# Reading a minibinder interface on AmmeMemoRadiSam system protein A

The starting design is an 85-residue minibinder that rests two helices and a long loop against bacterial AmmeMemoRadiSam system protein A.

Target sequence: MLDHADKAALLGLARRTLEAHLAGEGAPGLDRPGPALLEMKGAFVSLHREGALRGCIGQILADRPLCEIVARCAVSAACGDPRFPPVSAGELPLLELEISVLAPLRRIGDIEEIRVGVHGLYLVSGPHRGLLLPQVASEQGWDRRRFLEHTCRKAGAAPTAWREAETEIYVFEAEVFSESGLSRAARS

Starting design: MSFKEKLKNNPLMDNFPDPRVLDAFLEVGEESEGMSEEEAFEIFERKIKPLVEQGSIVYVAFAGDDTTPEELLKAYFRLFLRLKQ

Structure prediction before any mutation:
């Protein structure tokens, strides 16, 4: 579990890394990261502008410490997400940063194990692989069947692929926190 | 800066564990030299689409919306074109 200071450090690191990158400077890093920030956990960095997605890149399986994943994914979400133009220095202050830190994925055999609002989904159907974060289903108001269908679509599979015996379905939880959400929590 | 240098310096390329992703982009750049966008896309689709479908994005995932692999392939093509300029 990440405490408030850990979450603030990760969000601060993500923003400072973007500022440095856009200025042509080296990555700032964290001076003394707490032990939770050195854990090998997957993470996503999401950028929103006026409530709309502006970039979102993450690593599902950690090959380095969490703080390093966050820093790299922040730059990729802003400047390397092929769905969007690169973020400029002038645009950066208009962006809301959000981080999703993944708990370990767990394979399930029964779709009734899926808890919308709690779980993200990762689906593998032959060559097709897709992942949706927990907050996506909640924000869209999807029930379980819709969540599965959209995850199949994300994977490039038929909407019914989750019914196939060879399809692997994984659930995971995420700690999701944003700059604005953390500011509100600090005042409570 | 050359296409190869621009591609290697693009931050997204650092996130792919599969070296075939970078190699495929370089091959498309070489094979499509002097071609129209339509002709370049045909080469791009042939070389890049299998890597997208094979889950090369499993490690680097676009999880904030339900962008399909086809939409993602077109987005990668637009990135490719930007880097070739």
């Amino acid at each position: 579990m990440l405490d408030h200071a850990d979450k603030a450090a990760l969000l601060g690191l993500a923003r400072r890394t973007l500022e440095a990158h856009l200025a042509g400077e080296g990555a700032p890093g964290l001076d003394r990261p707490g032990p939770a920030l050195l854990e090998m956990k997957g993470a996503f960095v999401s950028l929103h502008r006026e409530g709309a997605l502006r970039g979102c890149i993450g690593q599902i399986l950690a090959d380095r410490p969490l703080c390093e994943i966050v820093a790299r994914c922040a730059v990729s979400a802003a400047c390397g997400d092929p769905r969007f133009p690169p973020v400029s220095a002038g645009e950066l202050p208009l962006l809301e940063l959000e981080i999703s830190v993944l708990a370990p994925l767990r394979r399930i055999g029964d779709i009734e194990e899926i808890r919308v609002g709690v779980h993200g989904l990762y689906l593998v159907s032959g060559p097709h692989r897709g992942l949706l974060l927990p907050q996506v289903a909640s924000e869209q108001g999807w029930d379980r069947r819709r969540f599965l269908e959209h995850t199949c679509r994300k994977a490039g599979a038929a909407p019914t692929a989750w019914r196939e015996a060879e399809t692997e379905i994984y659930v995971f939880e995420a700690e999701v926190f944003s700059e604005s959400g953390l500011s509100r929590a600090a005042r409570s | 800066m050359s296409f190869k240098e621009k591609l290697k310096n693009n931050p997204l390329m650092d996130n792919f564990p599969d070296p075939r992703v970078l190699d495929a982009f370089l091959e498309v750049g070489e094979e499509s030299e002097g071609m129209s966008e339509e002709e370049a896309f045909e080469i791009f689709e042939r070389k890049i689409k299998p890597l997208v479908e094979q889950g090369s994005i499993v490690y680097v995932a676009f999880a904030g919306d339900d962008t399909t692999p086809e939409e993602l392939l077109k987005a990668y093509f637009r990135l490719f074109l930007r880097l070739k300029q």

Binder helix 2 lies along target R72 to G80, and helix 5 covers target P82 and R83. The binder loop around positions 61 to 68 runs from target G58 to the basic R153 and K154.

All structures and binding effects here are computed rather than measured. Mutations are always in the binder, and each variant is compared with the parent sequence, the best design so far.

## The long loop and its flanking helices

Q: Binder D66 bonds to target H150 and R153, P69 rests on target A155 and G156, and A75 on target P82 and R83. What do D66->E, P69->L and A75->F do together?

A: They are predicted to diminish binding sharply, and the model cannot place the binder reliably. Phenylalanine may crowd a site suited to alanine, though any of the mutations could be responsible.

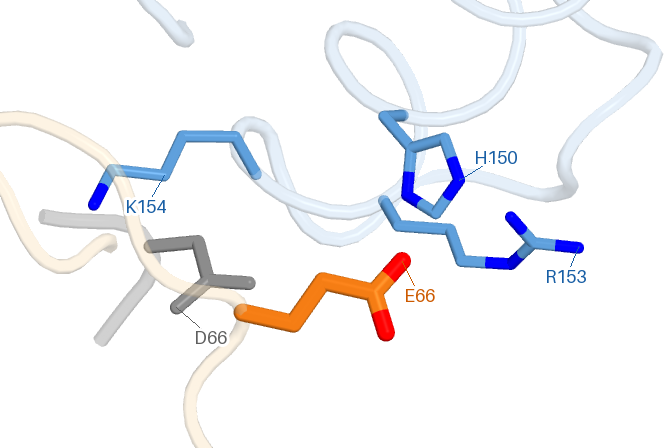
D66->E near target H150, R153 and K154, with the old side chain gray, the new one orange and target residues blue. The close-ups each come from a single predicted structure, whose polar contacts are dashed; the description keeps to bonds found in a majority of the models.

Q: Binder D14 bonds to target R72 through backbone, V58 grazes target I60, Y122 and R129, and A61 touches target F44 and I60 while pairing with the G58 backbone. How do D14->Y, V58->Y and A61->L fare?

A: The set is predicted to be neutral and is not kept. Both backbone bonds survive, and the tyrosines reach target R72, V75 and L61. Lost contacts with target F44 and I60, and between binder A75 and target R83, may offset those gains.

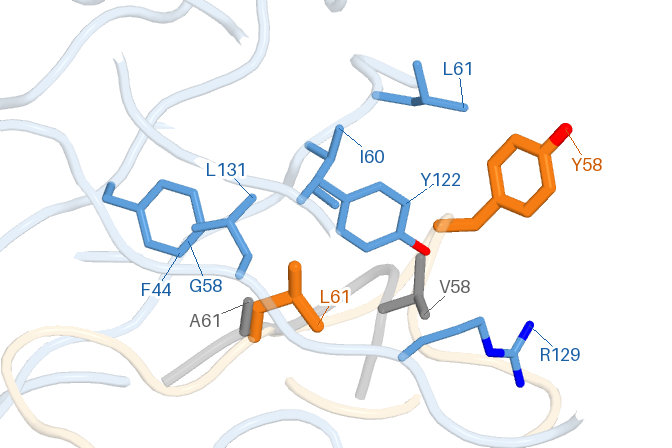
A61->L and V58->Y among target F44, G58, I60, L61 and Y122.

Q: Binder V58 skims target I60, G64 skims target L53, C56 and V136, P69 lies on target A155 and G156, and L72 brushes target P82 and R83. What follows from V58->A, G64->L, P69->V and L72->I?

A: The variant underperforms in silico. Binder L64 reaches target C56, L133 and Q135, but A58 and I72 lose touch and V69 holds only loosely. Several small losses may outweigh the gain.

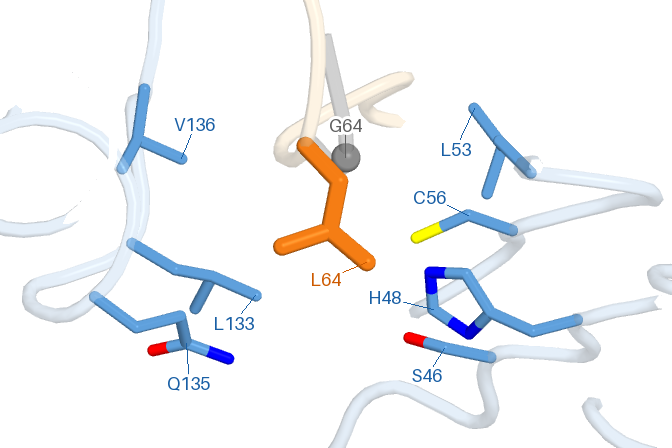
G64->L near target L53, C56, L133 and Q135.

Q: Binder F62 sits against target I57, D81 and P82, D66 bonds to target H150 and R153, and P69 meets target A155 and G156. What about F62->W, D66->L and P69->W?

A: Predicted binding is about level, so the parent sequence stands. Binder W62 shifts to target R83, L66 meets target W142, and W69 adds a backbone bond to target K154. The salt bridge at binder position 66 seems dispensable, at least alongside these new contacts.

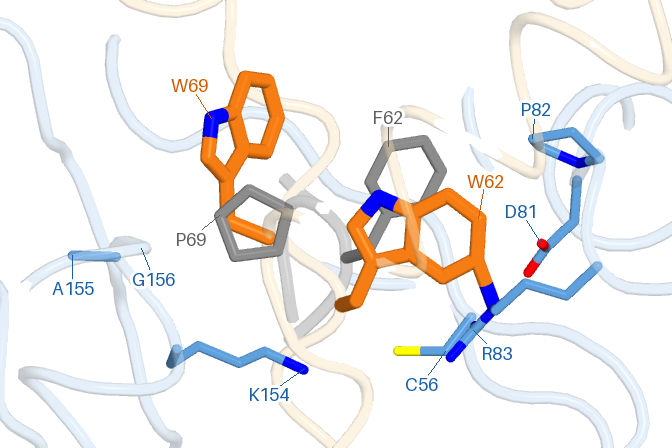
F62->W and P69->W around target P82, R83, K154 and A155.

Q: Binder P11 lies on target V75 and C79, and A61 touches target F44, I60 and G58. What happens with P11->Y and A61->L?

A: The pair is predicted to be deleterious. Binder Y11 trades target C79 for H21, and L61 loses the backbone bond to target G58. A61->L also appeared in a neutral variant, so suspicion leans toward replacing the compact proline.

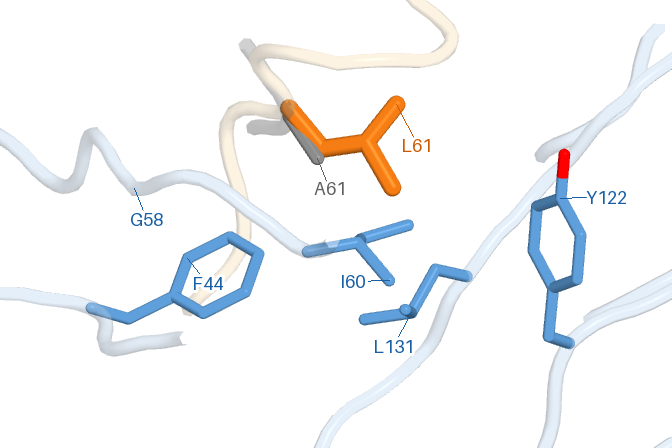
A61->L beside target F44, G58 and I60.

Q: Binder A63 touches target F44 and L133, D65 forms salt bridges with target R83 and K154, L72 brushes target P82 and R83, and G55 has no lasting partner. How do G55->E, A63->D, D65->S and L72->K compare?

A: They underperform in silico. Binder E55 meets target R129 and D63 takes up a bridge to target R83, but S65 and K72 hold nothing. Removing an acid that serves both basic residues, and putting charge at a hydrophobic contact, are plausible costs.

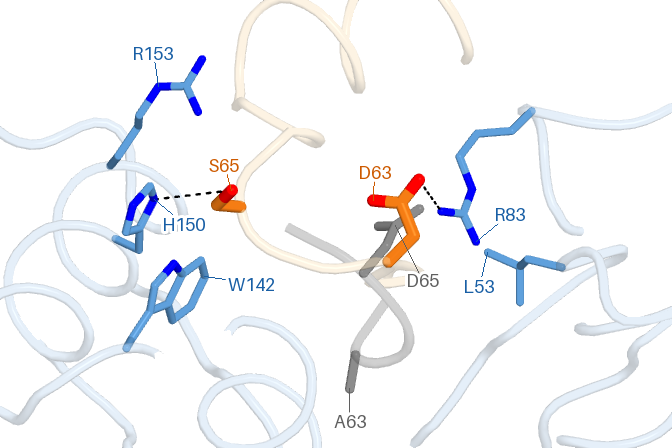
A63->D and D65->S near target L53, R83 and R153, with the old binder overlaid on the new pose.

Q: Binder A61 lies against target F44 and I60, and D66 bonds to target H150 and R153. What is the effect of A61->R with D66->G?

A: The model predicts a large drop in binding and finds no dependable arrangement. Arginine may suit that nonpolar patch poorly, and glycine may loosen the loop.

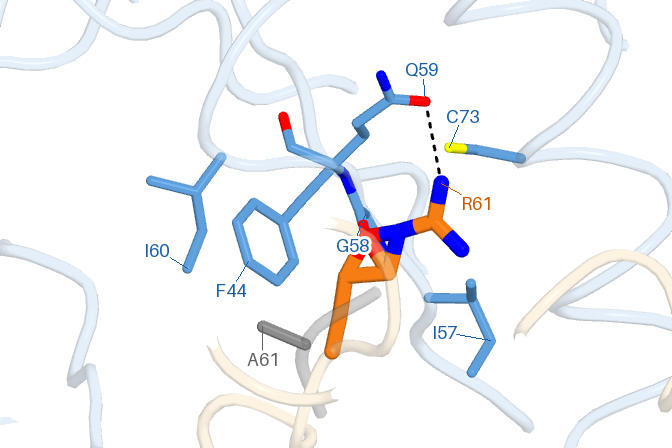
A61->R near target F44, G58 and I60.

Q: Binder Y59 lightly brushes target G58 to L61, and Y76 rests on target P82. Do Y59->L and Y76->L matter?

A: They are predicted to be neutral and are left behind. Binder L59 settles against target I60 and Y122, and L76 still covers target P82. Neither site appears to need an aromatic ring.

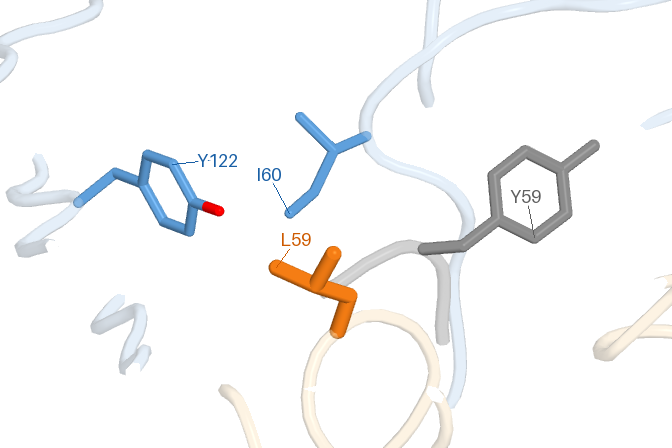
Y59->L beside target I60 and Y122, with the old binder overlaid on the new pose.

## Binder position 64 and the contacts around target G80

Q: Binder N10 grazes target C79 and G80, A61 touches target F44, I60 and G58, G64 skims target L53, C56 and V136, and Y76 covers target P82. What comes of N10->Y, A61->L, G64->Y and Y76->L?

A: This variant outperforms in silico and becomes the parent sequence. Binder Y64 fills a pocket lined by target S46, H48, L53, C56, L133, Q135 and V136, hydrogen bonding to E98 and E139. Binder Y10 bonds to the target G80 backbone, L61 moves to target I57 and P82, and L76 stays on P82. The new tyrosines are the likeliest contributors, though neither is tested alone.

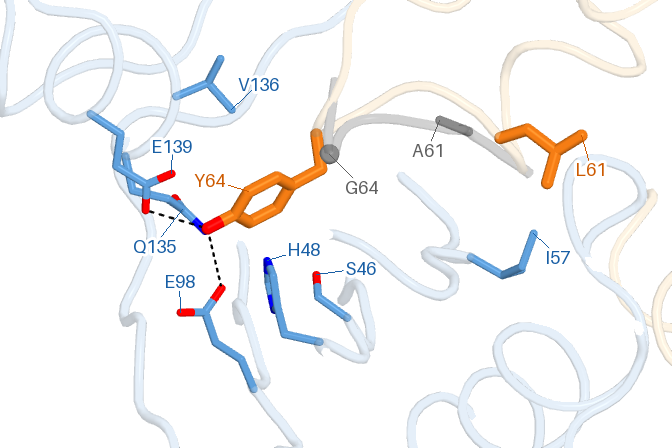
G64->Y and A61->L with target S46, H48, I57, E98 and E139.

Q: Binder L12 touches target I57, G80 and P82, E53 and G55 both graze target R129, and Y64 fills the pocket. How do L12->V, E53->F, G55->K and Y64->E fare?

A: They are predicted to diminish binding. Binder E64 bonds to target S46 and Q135 but sits near the like-charged E98, probably at a cost. Binder V12 retains only target G80, F53 and K55 offer little, and the hydrogen bond from Y10 disappears.

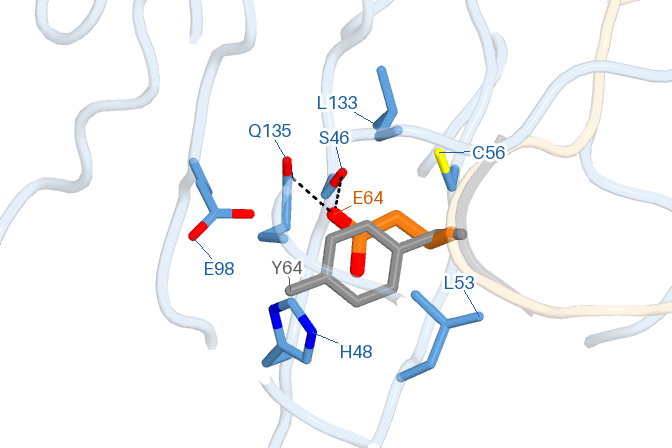
Y64->E among target S46, C56, E98 and Q135.

Q: Binder L12 spans target I57, G80 and P82, while E53 skims target P127 to R129. What do L12->F and E53->D bring?

A: The pair underperforms in silico. Binder D53 touches target P127, but F12 loses target I57, and the backbone bond between binder D14 and target R72 goes too. The ring may nudge helix 2 out of position.

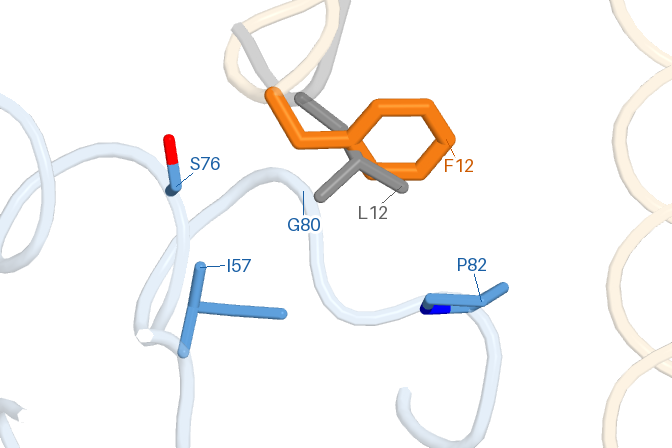
L12->F near target I57, S76, G80 and P82.

Q: Binder L12 has the same partners, V60 touches target I57 and pairs with the G58 backbone, and D66 now only grazes target W142, H150 and K154. What about L12->F, V60->I and D66->R?

A: The combination is predicted to be strongly deleterious. Binder F12 again misses target I57, I60 loses the backbone pairing, and R66 meets target W142. The lost pairing, or added positive charge near target K154, could explain the steeper fall.

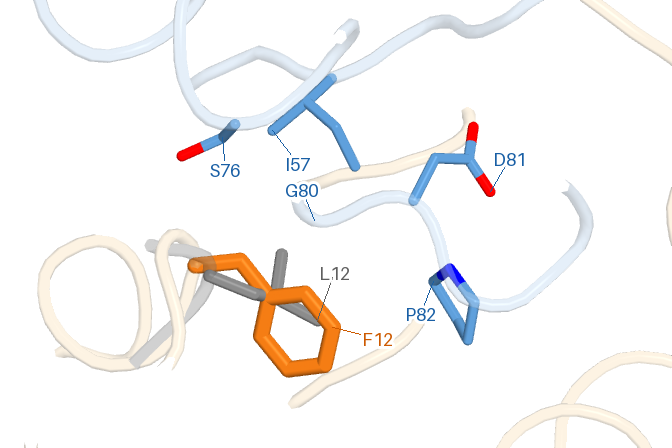
L12->F with target I57, G80, D81 and P82.

Q: Binder I57 has no persistent contact, V60 meets target I57 and G58, and Y64 hydrogen bonds to target E98 and E139. What results from I57->L, V60->L and Y64->R?

A: These mutations are predicted to boost binding, and all enter the parent sequence. Binder R64 keeps much of the pocket contact and forms salt bridges with both glutamates. Binder L60 preserves the backbone pairing and touches target Q59, while L57 stays free. Charge complementarity is an attractive explanation, although the arginine is not isolated.

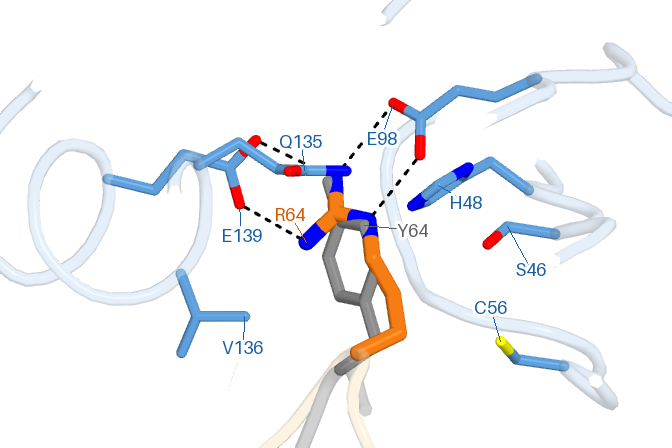
Y64->R among target S46, C56, E98, Q135 and E139.

Q: Binder R64 bridges target E98 and E139, and T67 bonds to target R83 and K154. How does R64->Y with T67->S turn out?

A: It underperforms by a wide margin in silico. Binder Y64 recovers its earlier contacts in place of the salt bridges, and S67 keeps target K154 but loses R83. Tyrosine served well in an earlier parent sequence, so the threonine may account for part of the loss.

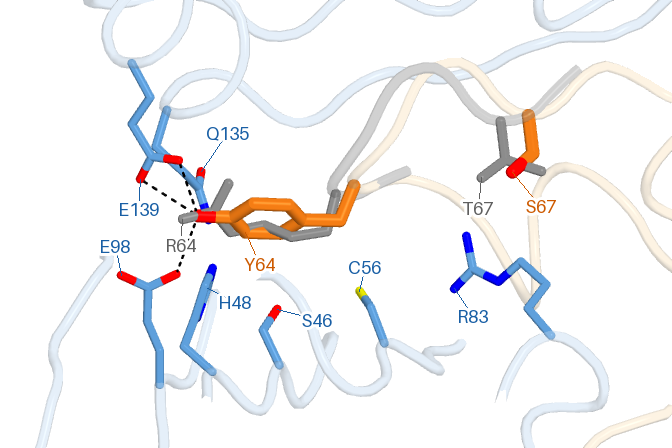
R64->Y and T67->S with target R83, E98, Q135 and E139.

## The faces around target P82 and G58

Q: Binder L12 touches target I57, G80 and P82, L60 pairs with target G58, T67 bonds to target R83 and K154, and A75 meets target P82 and R83. What do L12->Y, L60->V, T67->E and A75->G do?

A: Predicted binding falls steeply, with no trustworthy placement of the binder and so no contacts to explain it. Glycine may weaken helix 5, and tyrosine may fit poorly at position 12.

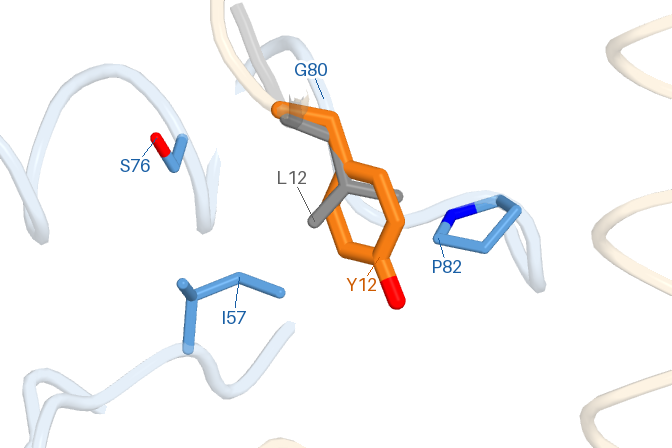
L12->Y near target I57, G80 and P82.

Q: Binder P11 contacts target V75, S76 and C79, A75 meets target P82 and R83, and L76 covers P82. What follows from P11->Q, A75->M and L76->Y?

A: The set is predicted to be highly deleterious. Binder M75 and Y76 keep their partners, but Q11 retains only target V75. Binder Y10 loses its bond to target G80, and L12 lets go of G80 and P82. Helix 2 appears to slip, perhaps from losing proline or from extra bulk on helix 5.

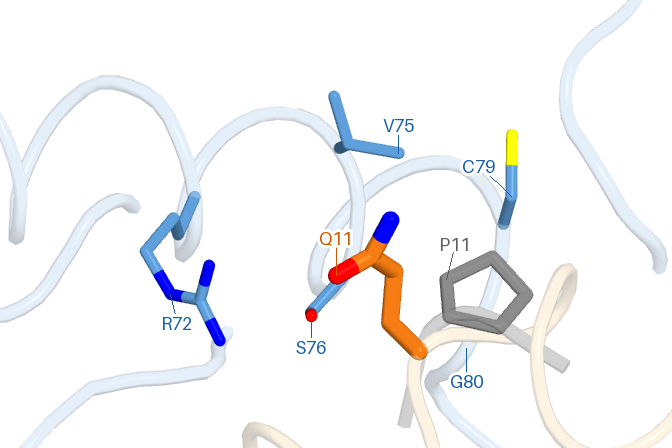
P11->Q beside target V75, S76, C79 and G80.

Q: Binder P50 makes no lasting contact, and L60 lies along target G58 and Q59 with a backbone bond to G58. How do P50->A and L60->V fare?

A: The pair is predicted to be beneficial and is carried forward. Binder V60 now meets target I60, R129 and L131, while Y10 gains a bond to the target C79 backbone and N15 regains one to target Q59. Binder A50 touches nothing, but could relax helix 4. Since the earlier move away from valine also came in an improved variant, context probably matters more than valine itself.

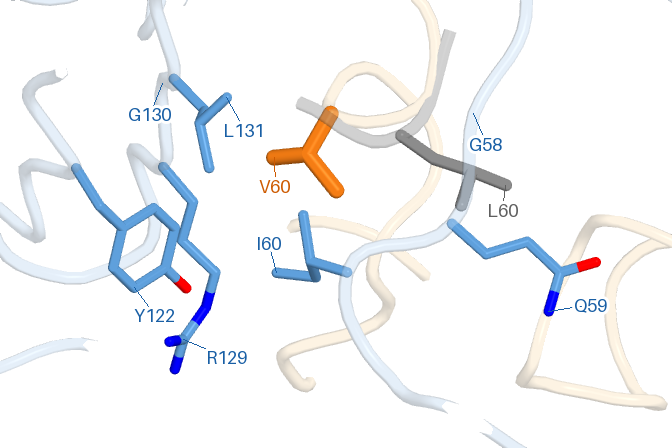
L60->V among target G58, I60, R129 and L131.

## What the target asks of a binder

The best design overall carries N10->Y, P50->A, I57->L, A61->L, G64->R and Y76->L. It has a confidently modelled interface and far outperforms the start in silico.

Final design: MSFKEKLKNYPLMDNFPDPRVLDAFLEVGEESEGMSEEEAFEIFERKIKALVEQGSLVYVLFARDDTTPEELLKALFRLFLRLKQ

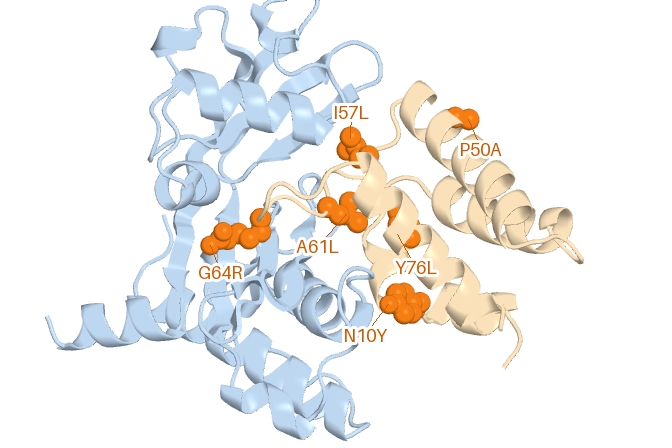
The final complex, with the target pale blue, the binder pale orange and side chains that differ from the start as orange spheres.

Because mutations came in groups, these preferences are inferences. The predictions favor a long side chain at binder position 64 that fills the pocket and donates hydrogen bonds to target E98 and E139, with arginine the leading choice. Around it, they favor hydrophobic residues at binder positions 60 to 63, backbone pairing with target G58 and L133, and binder D65 and T67 facing target R83 and K154.

At helix 2, they favor binder Y10 bonding to the target C79 and G80 backbone, a compact P11 against target V75, and leucine at 12 spanning target I57, G80 and P82. On helix 5, they favor a small A75 and nonpolar neighbors covering target P82.

The predictions argue against an acid at binder position 64, charge at 61 or 63, and giving up D65 or T67. Every variant that replaces binder P11, L12 or A75 also underperforms in silico.